The target was a bacterial response regulatory domain-containing protein, possibly one domain of a longer chain: MYRILIVDDNFENRQLLAEILREIAECDFAANGLEAVNAYNLSIKKNPYNLILLDIEMPGINGLEILKKIRESEKTAGIRLGEGVPIIIVTAYEKRFLEAFNYGCDDYVLKPIDPDILVKKIEQKMRI

The starting binder was a nanobody, numbered here sequentially along its chain: QVQLQESGGGLVQAGGSLRLSCAASGITISNLLLAWYRQTPGKQRERIAIINKFGAAKYVDSVKGRFTISRDDAKNTMYLQMNSLIPEDTAVYYCNLVYVRDGEDTEFWGRGTQVTVSS

The site lay around the target's helix bearing Phe97, Leu98, Phe101 and Asn102, with loops at Leu81 and Gly104 alongside. The nanobody met it mostly through CDR2. Every structure and every effect on binding that follows was computed, and none was measured. Each variant was made from the best design so far, its parent, so the mutated residues are always the binder's and their partners the target's.

We begin in CDR2 with K53L. Lys53 lay against the target's Asn102 and hydrogen-bonded to it through its own backbone. The variant scored below the parent. Leucine kept both contacts, so they don't explain the drop.

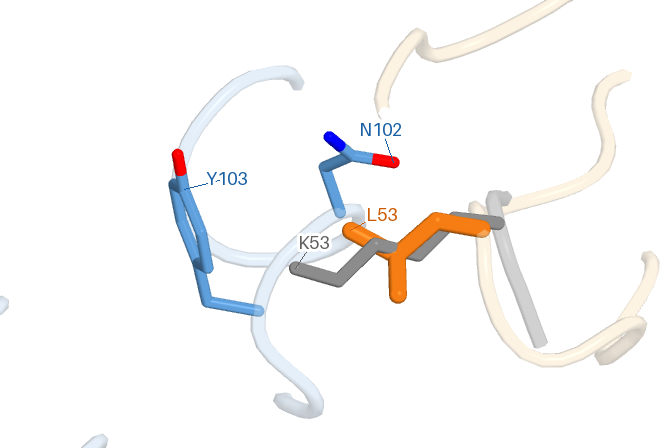
K53L near Asn102 and Tyr103, with the old side chain gray, the new one orange and target residues blue. Dashes in these pictures mark polar contacts in a single prediction; a bond that most other predictions lack is treated as absent in the text.

Next came L33F with F54Y. Leu33, in CDR1, rested on Leu98, Phe101 and Asn102, and Phe54 on Leu81, Tyr103 and Gly104. Predicted affinity fell sharply, and no reliable pose emerged. A ring at 33 may have crowded the helix, but either mutation could have been responsible.

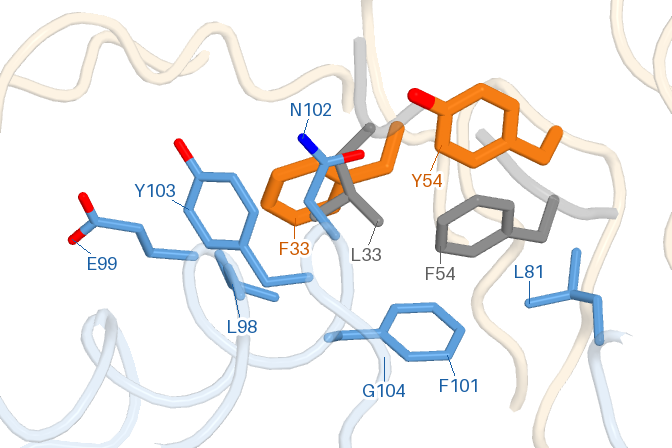
L33F and F54Y among Leu81, Leu98, Phe101, Asn102 and Tyr103.

I50T changed an isoleucine that sat against Phe97 and Phe101. By the model, this variant was far less likely to bind, and its placement was uncertain. Threonine is smaller and polar, probably a poor cover for two aromatic rings.

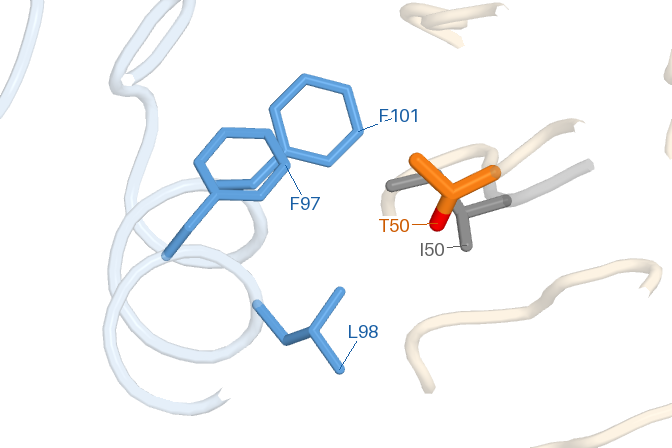
I50T beside Phe97, Leu98 and Phe101.

Then N31D was paired with A56R. The backbone of Asn31 hydrogen-bonded to Asn102, and Ala56 touched Phe101. The modelled interface improved, and this became the parent. The pose shifted, leaving Asp31 only grazing Asn102, while Arg56, despite the nearby positive Arg71, formed a salt bridge with Asp106 and hydrogen bonds to the backbones of Gly82 and Gly84. The binder's Phe54 gained a backbone bond to Gly82, and its Arg47 lost a salt bridge to Glu94. Arginine's network looked the likelier cause, though the pair was not separated.

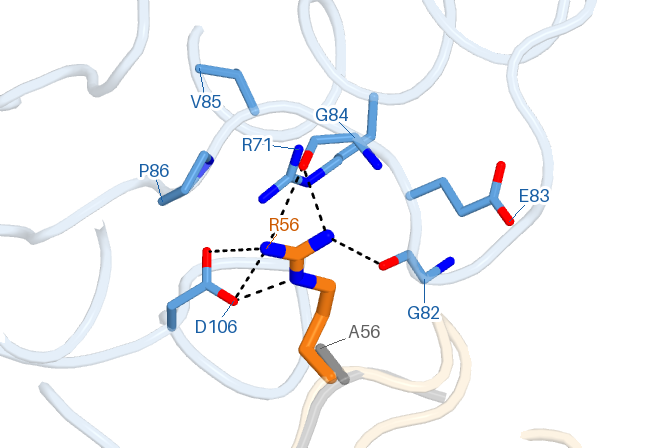
A56R near Arg71, Gly82, Gly84 and Asp106, with the old binder laid onto the new pose.

F54R and R56P altered that arginine along with Phe54, which now lay against Arg71, Tyr103 and Gly104. The variant scored far below the parent, with no dependable pose. Proline cannot supply arginine's hydrogen bonds, and a positive charge at 54 may have been repelled by Arg71.

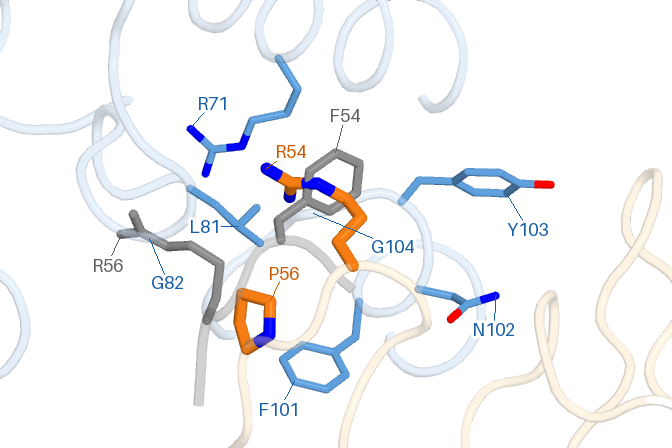
F54R and R56P near Arg71, Gly82, Tyr103 and Gly104.

R56L changed only the residue that linked to Asp106, Gly82 and Gly84. Predicted affinity decreased steeply. Leucine merely leaned on Gly82, and the pose shifted, restoring several of the starting contacts. This suggested that arginine's charged, hydrogen-bonding tip had been holding the newer pose.

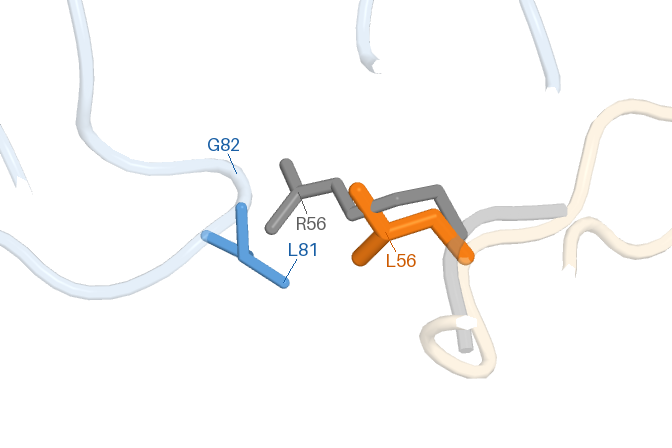
R56L beside Leu81 and Gly82, with the old binder laid onto the new pose.

N52Y replaced an asparagine that sat on Phe101 and hydrogen-bonded to the backbones of Phe101 and Cys105. The modelled interface deteriorated badly, and the binder could not be placed with confidence. A large ring probably had no room so close to the target's main chain.

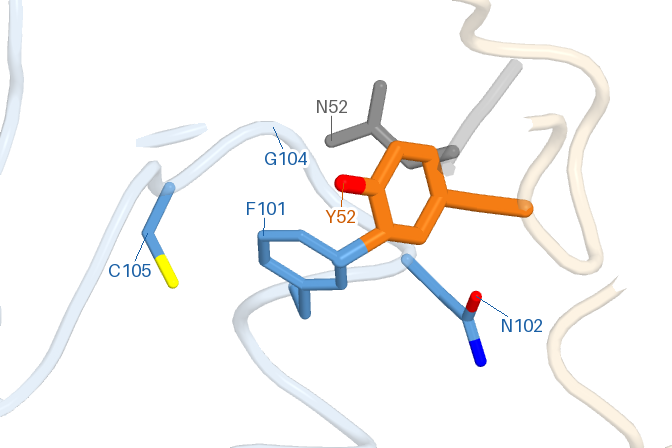
N52Y near Phe101, Asn102, Gly104 and Cys105.

F54M came together with D105T. Phe54 contacted Arg71, Tyr103, Gly104 and Gly82, whereas the binder's Asp105, in CDR3, only brushed Leu98. The model made this variant less likely to bind. Met54 lay on Leu81 and Tyr103 without the Gly82 bond, Thr105 grazed Lys95, and the binder's Arg56 lost its bond to Gly84. Losing the flat ring plausibly unsettled CDR2, although D105T may have contributed.

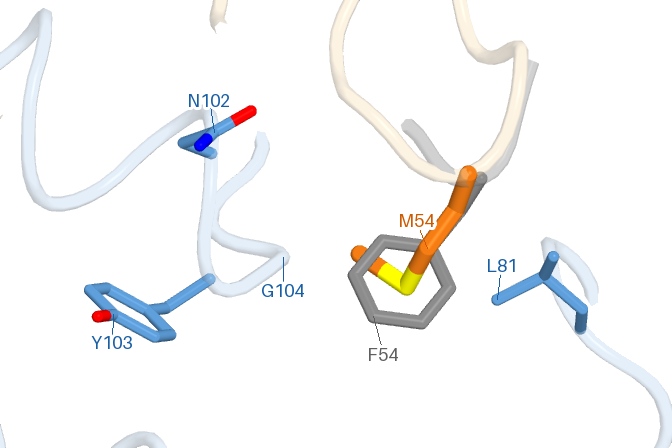
F54M near Leu81, Tyr103 and Gly104, with the old binder laid onto the new pose.

F54W put tryptophan at the same spot, against Arg71, Tyr103 and Gly104. Predicted affinity increased, and the mutation was carried forward. Trp54 kept phenylalanine's contacts and added a hydrogen bond to the backbone of Asn102, while the binder's Asn52 lost its bond to Cys105. The broader ring may have covered this surface better.

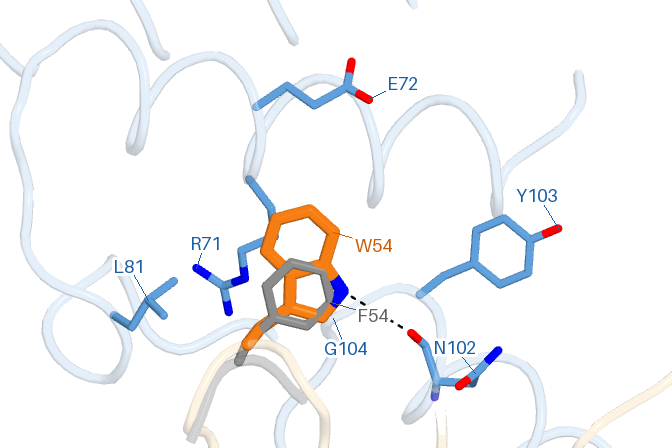
F54W among Arg71, Asn102, Tyr103 and Gly104.

W54Y then exchanged that tryptophan, with its bond to Asn102, for tyrosine. The variant scored about level with the parent, which stayed. Tyr54 kept everything except that bond, so an aromatic ring somewhat larger than phenylalanine's seemed to matter more. It also pointed suspicion back at L33F, albeit in a different parent.

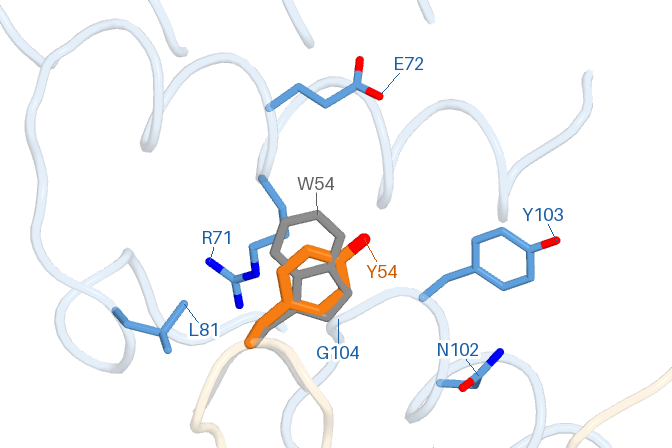
W54Y among Arg71, Asn102, Tyr103 and Gly104.

A57Y enlarged a CDR2 residue that scarcely reached Phe101 and Lys125. By the model, the variant was more likely to bind, and it became the parent. Tyr57 only skimmed those two and Asp106, so the contacts offer no clear explanation.

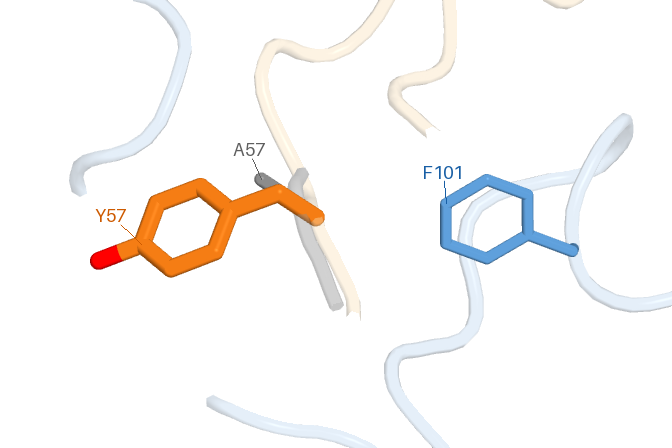
A57Y beside Phe101.

W54L and R56K were tried together. Trp54 lay on Arg71 and Gly104, and Arg56 bonded to Gly82, Gly84 and Asp106. Predicted affinity dropped a long way. Leu54 reached only Leu81, and Lys56 kept the salt bridge but traded both glycine bonds for one to the backbone of Gly104. A positive charge at 56 was thus not enough in this pair, and the missing ring, arginine's missing branched tip or both could be the reason.

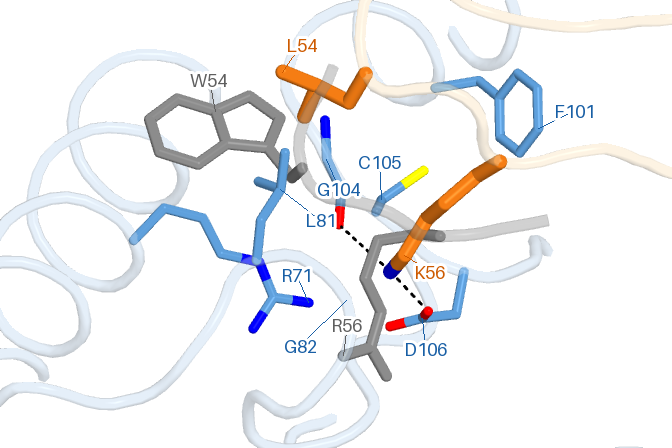
W54L and R56K near Arg71, Leu81, Gly82, Gly104 and Asp106.

N52E returned to the asparagine that rested on Phe101 and bonded to its backbone. This variant scored far below the parent and gave no trustworthy pose. Glutamate is longer, charged and unable to donate a side-chain hydrogen bond, so, like tyrosine, it probably misfitted a tight spot.

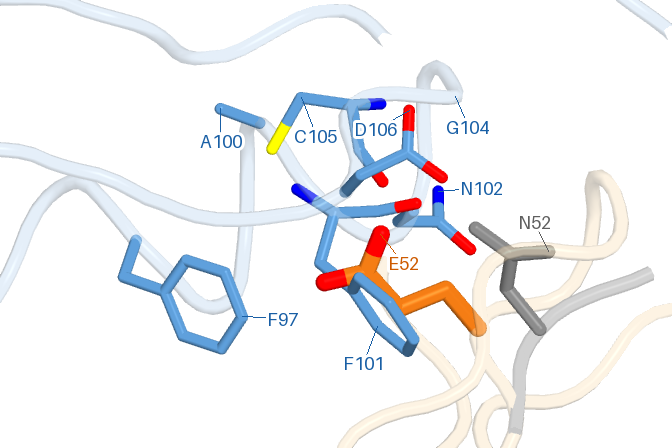
N52E near Phe101, Gly104 and Asp106, with the variant laid onto the earlier design's pose.

L33V was combined with G55H. Leu33 still contacted Leu98, Phe101 and Asn102, and Gly55 hardly touched Gly82. The modelled interface improved, and both mutations were kept. Val33 held the same three partners and His55 settled against Leu81, although the binder's Trp54 lost its bond to Asn102 and its Lys58 the salt bridge to Asp107. The new packing on Leu81 or an easier fit at 33 might account for the gain.

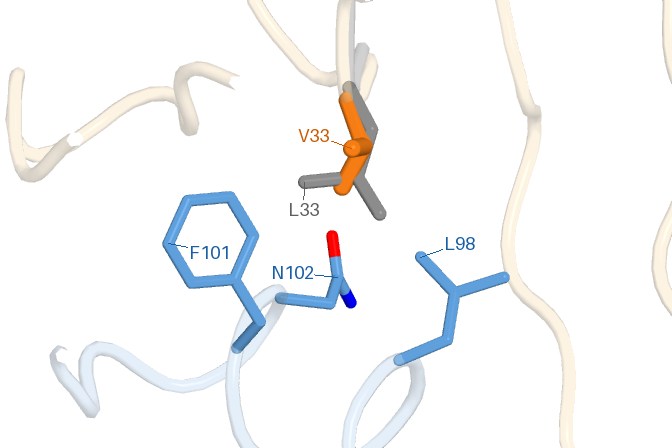
L33V against Leu98, Phe101 and Asn102.

R56Y put a ring where arginine packed on Arg71 and bonded to Gly82, Gly84 and Asp106. The variant was much less likely to bind, by the model, and its pose was unreliable. As with leucine, the likely trouble was a neutral side chain that could not reproduce this polar network.

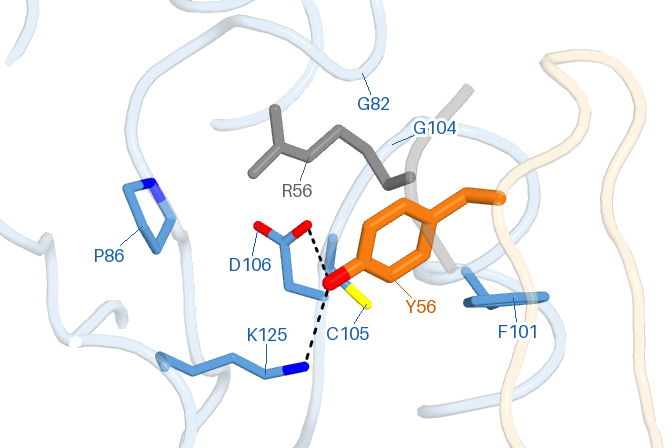
R56Y near Gly82, Phe101, Gly104 and Asp106.

N52F came with W54Y. Asn52 was bonded to the backbone of Phe101, and Trp54 lay on Arg71 and Gly104. The modelled interface deteriorated severely, leaving no credible pose. Since tyrosine at 54 had been tolerated earlier, the bulky ring at 52 was the likelier cause.

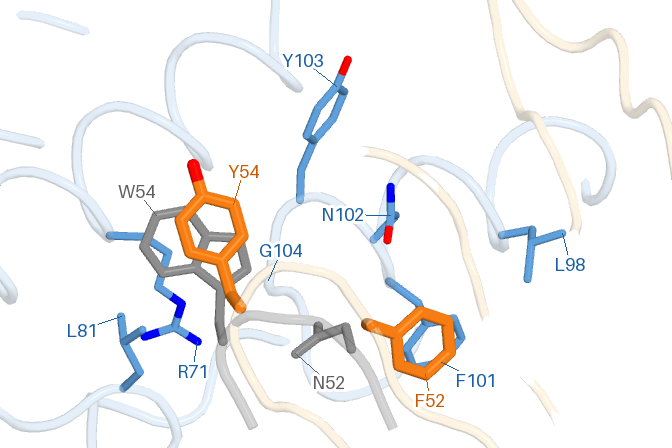
N52F and W54Y near Arg71, Phe101, Asn102 and Gly104.

W54Y was also paired with K58Q. Trp54 had those same partners, and Lys58 lay along Phe97 and Asp107. Predicted affinity was essentially unchanged, and the parent stayed. Tyr54 added contact with Tyr103, and Gln58 kept Phe97 and hydrogen-bonded to Asp107, while the binder's Tyr57 and Asp61 lost their links to Lys125 and Lys120. A positive charge at 58 seemed dispensable, at least in this pair.

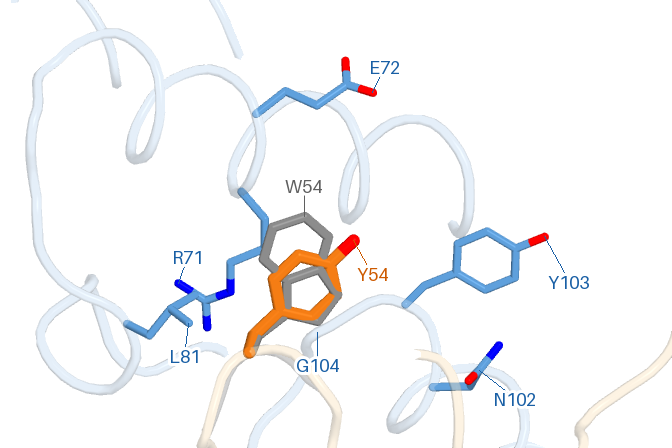
W54Y beside Arg71, Tyr103 and Gly104.

The best design therefore carried N31D, L33V, F54W, G55H, A56R and A57Y. It scored far above the start, and its interface was modelled with confidence. Its sequence was: QVQLQESGGGLVQAGGSLRLSCAASGITISDLVLAWYRQTPGKQRERIAIINKWHRYKYVDSVKGRFTISRDDAKNTMYLQMNSLIPEDTAVYYCNLVYVRDGEDTEFWGRGTQVTVSS

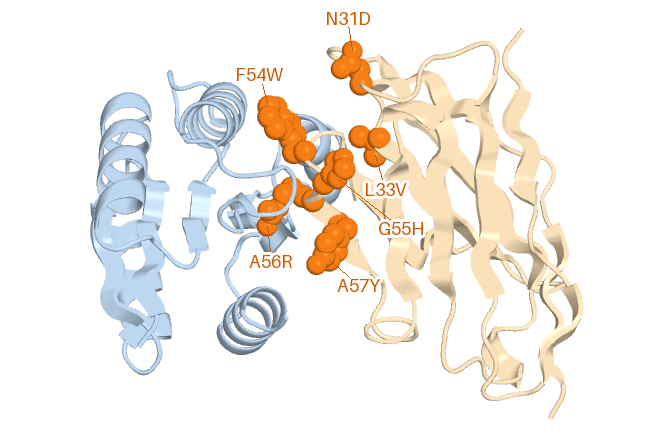
The final complex, with the target pale blue, the binder pale orange and side chains that differ from the start as orange spheres.

So what did this target want? The predictions favored an interface carried by the binder's CDR2, with arginine at 56 reaching the target's Asp106 and the backbones of Gly82 and Gly84, and tryptophan or tyrosine at 54 against Arg71 and Gly104. Around the target's Phe101, they favored asparagine at 52, isoleucine at 50 and a modest aliphatic residue at 33. Tyrosine at 57 helped for unclear reasons, histidine at 55 was part of a favorable pair, and 58 accepted lysine or glutamine. They argued against bulky or acidic residues at 52, threonine at 50, leucine at 53 and replacing Arg56. Less certainly, because these came only in pairs, they also disfavored a ring at 33 and a nonaromatic residue at 54.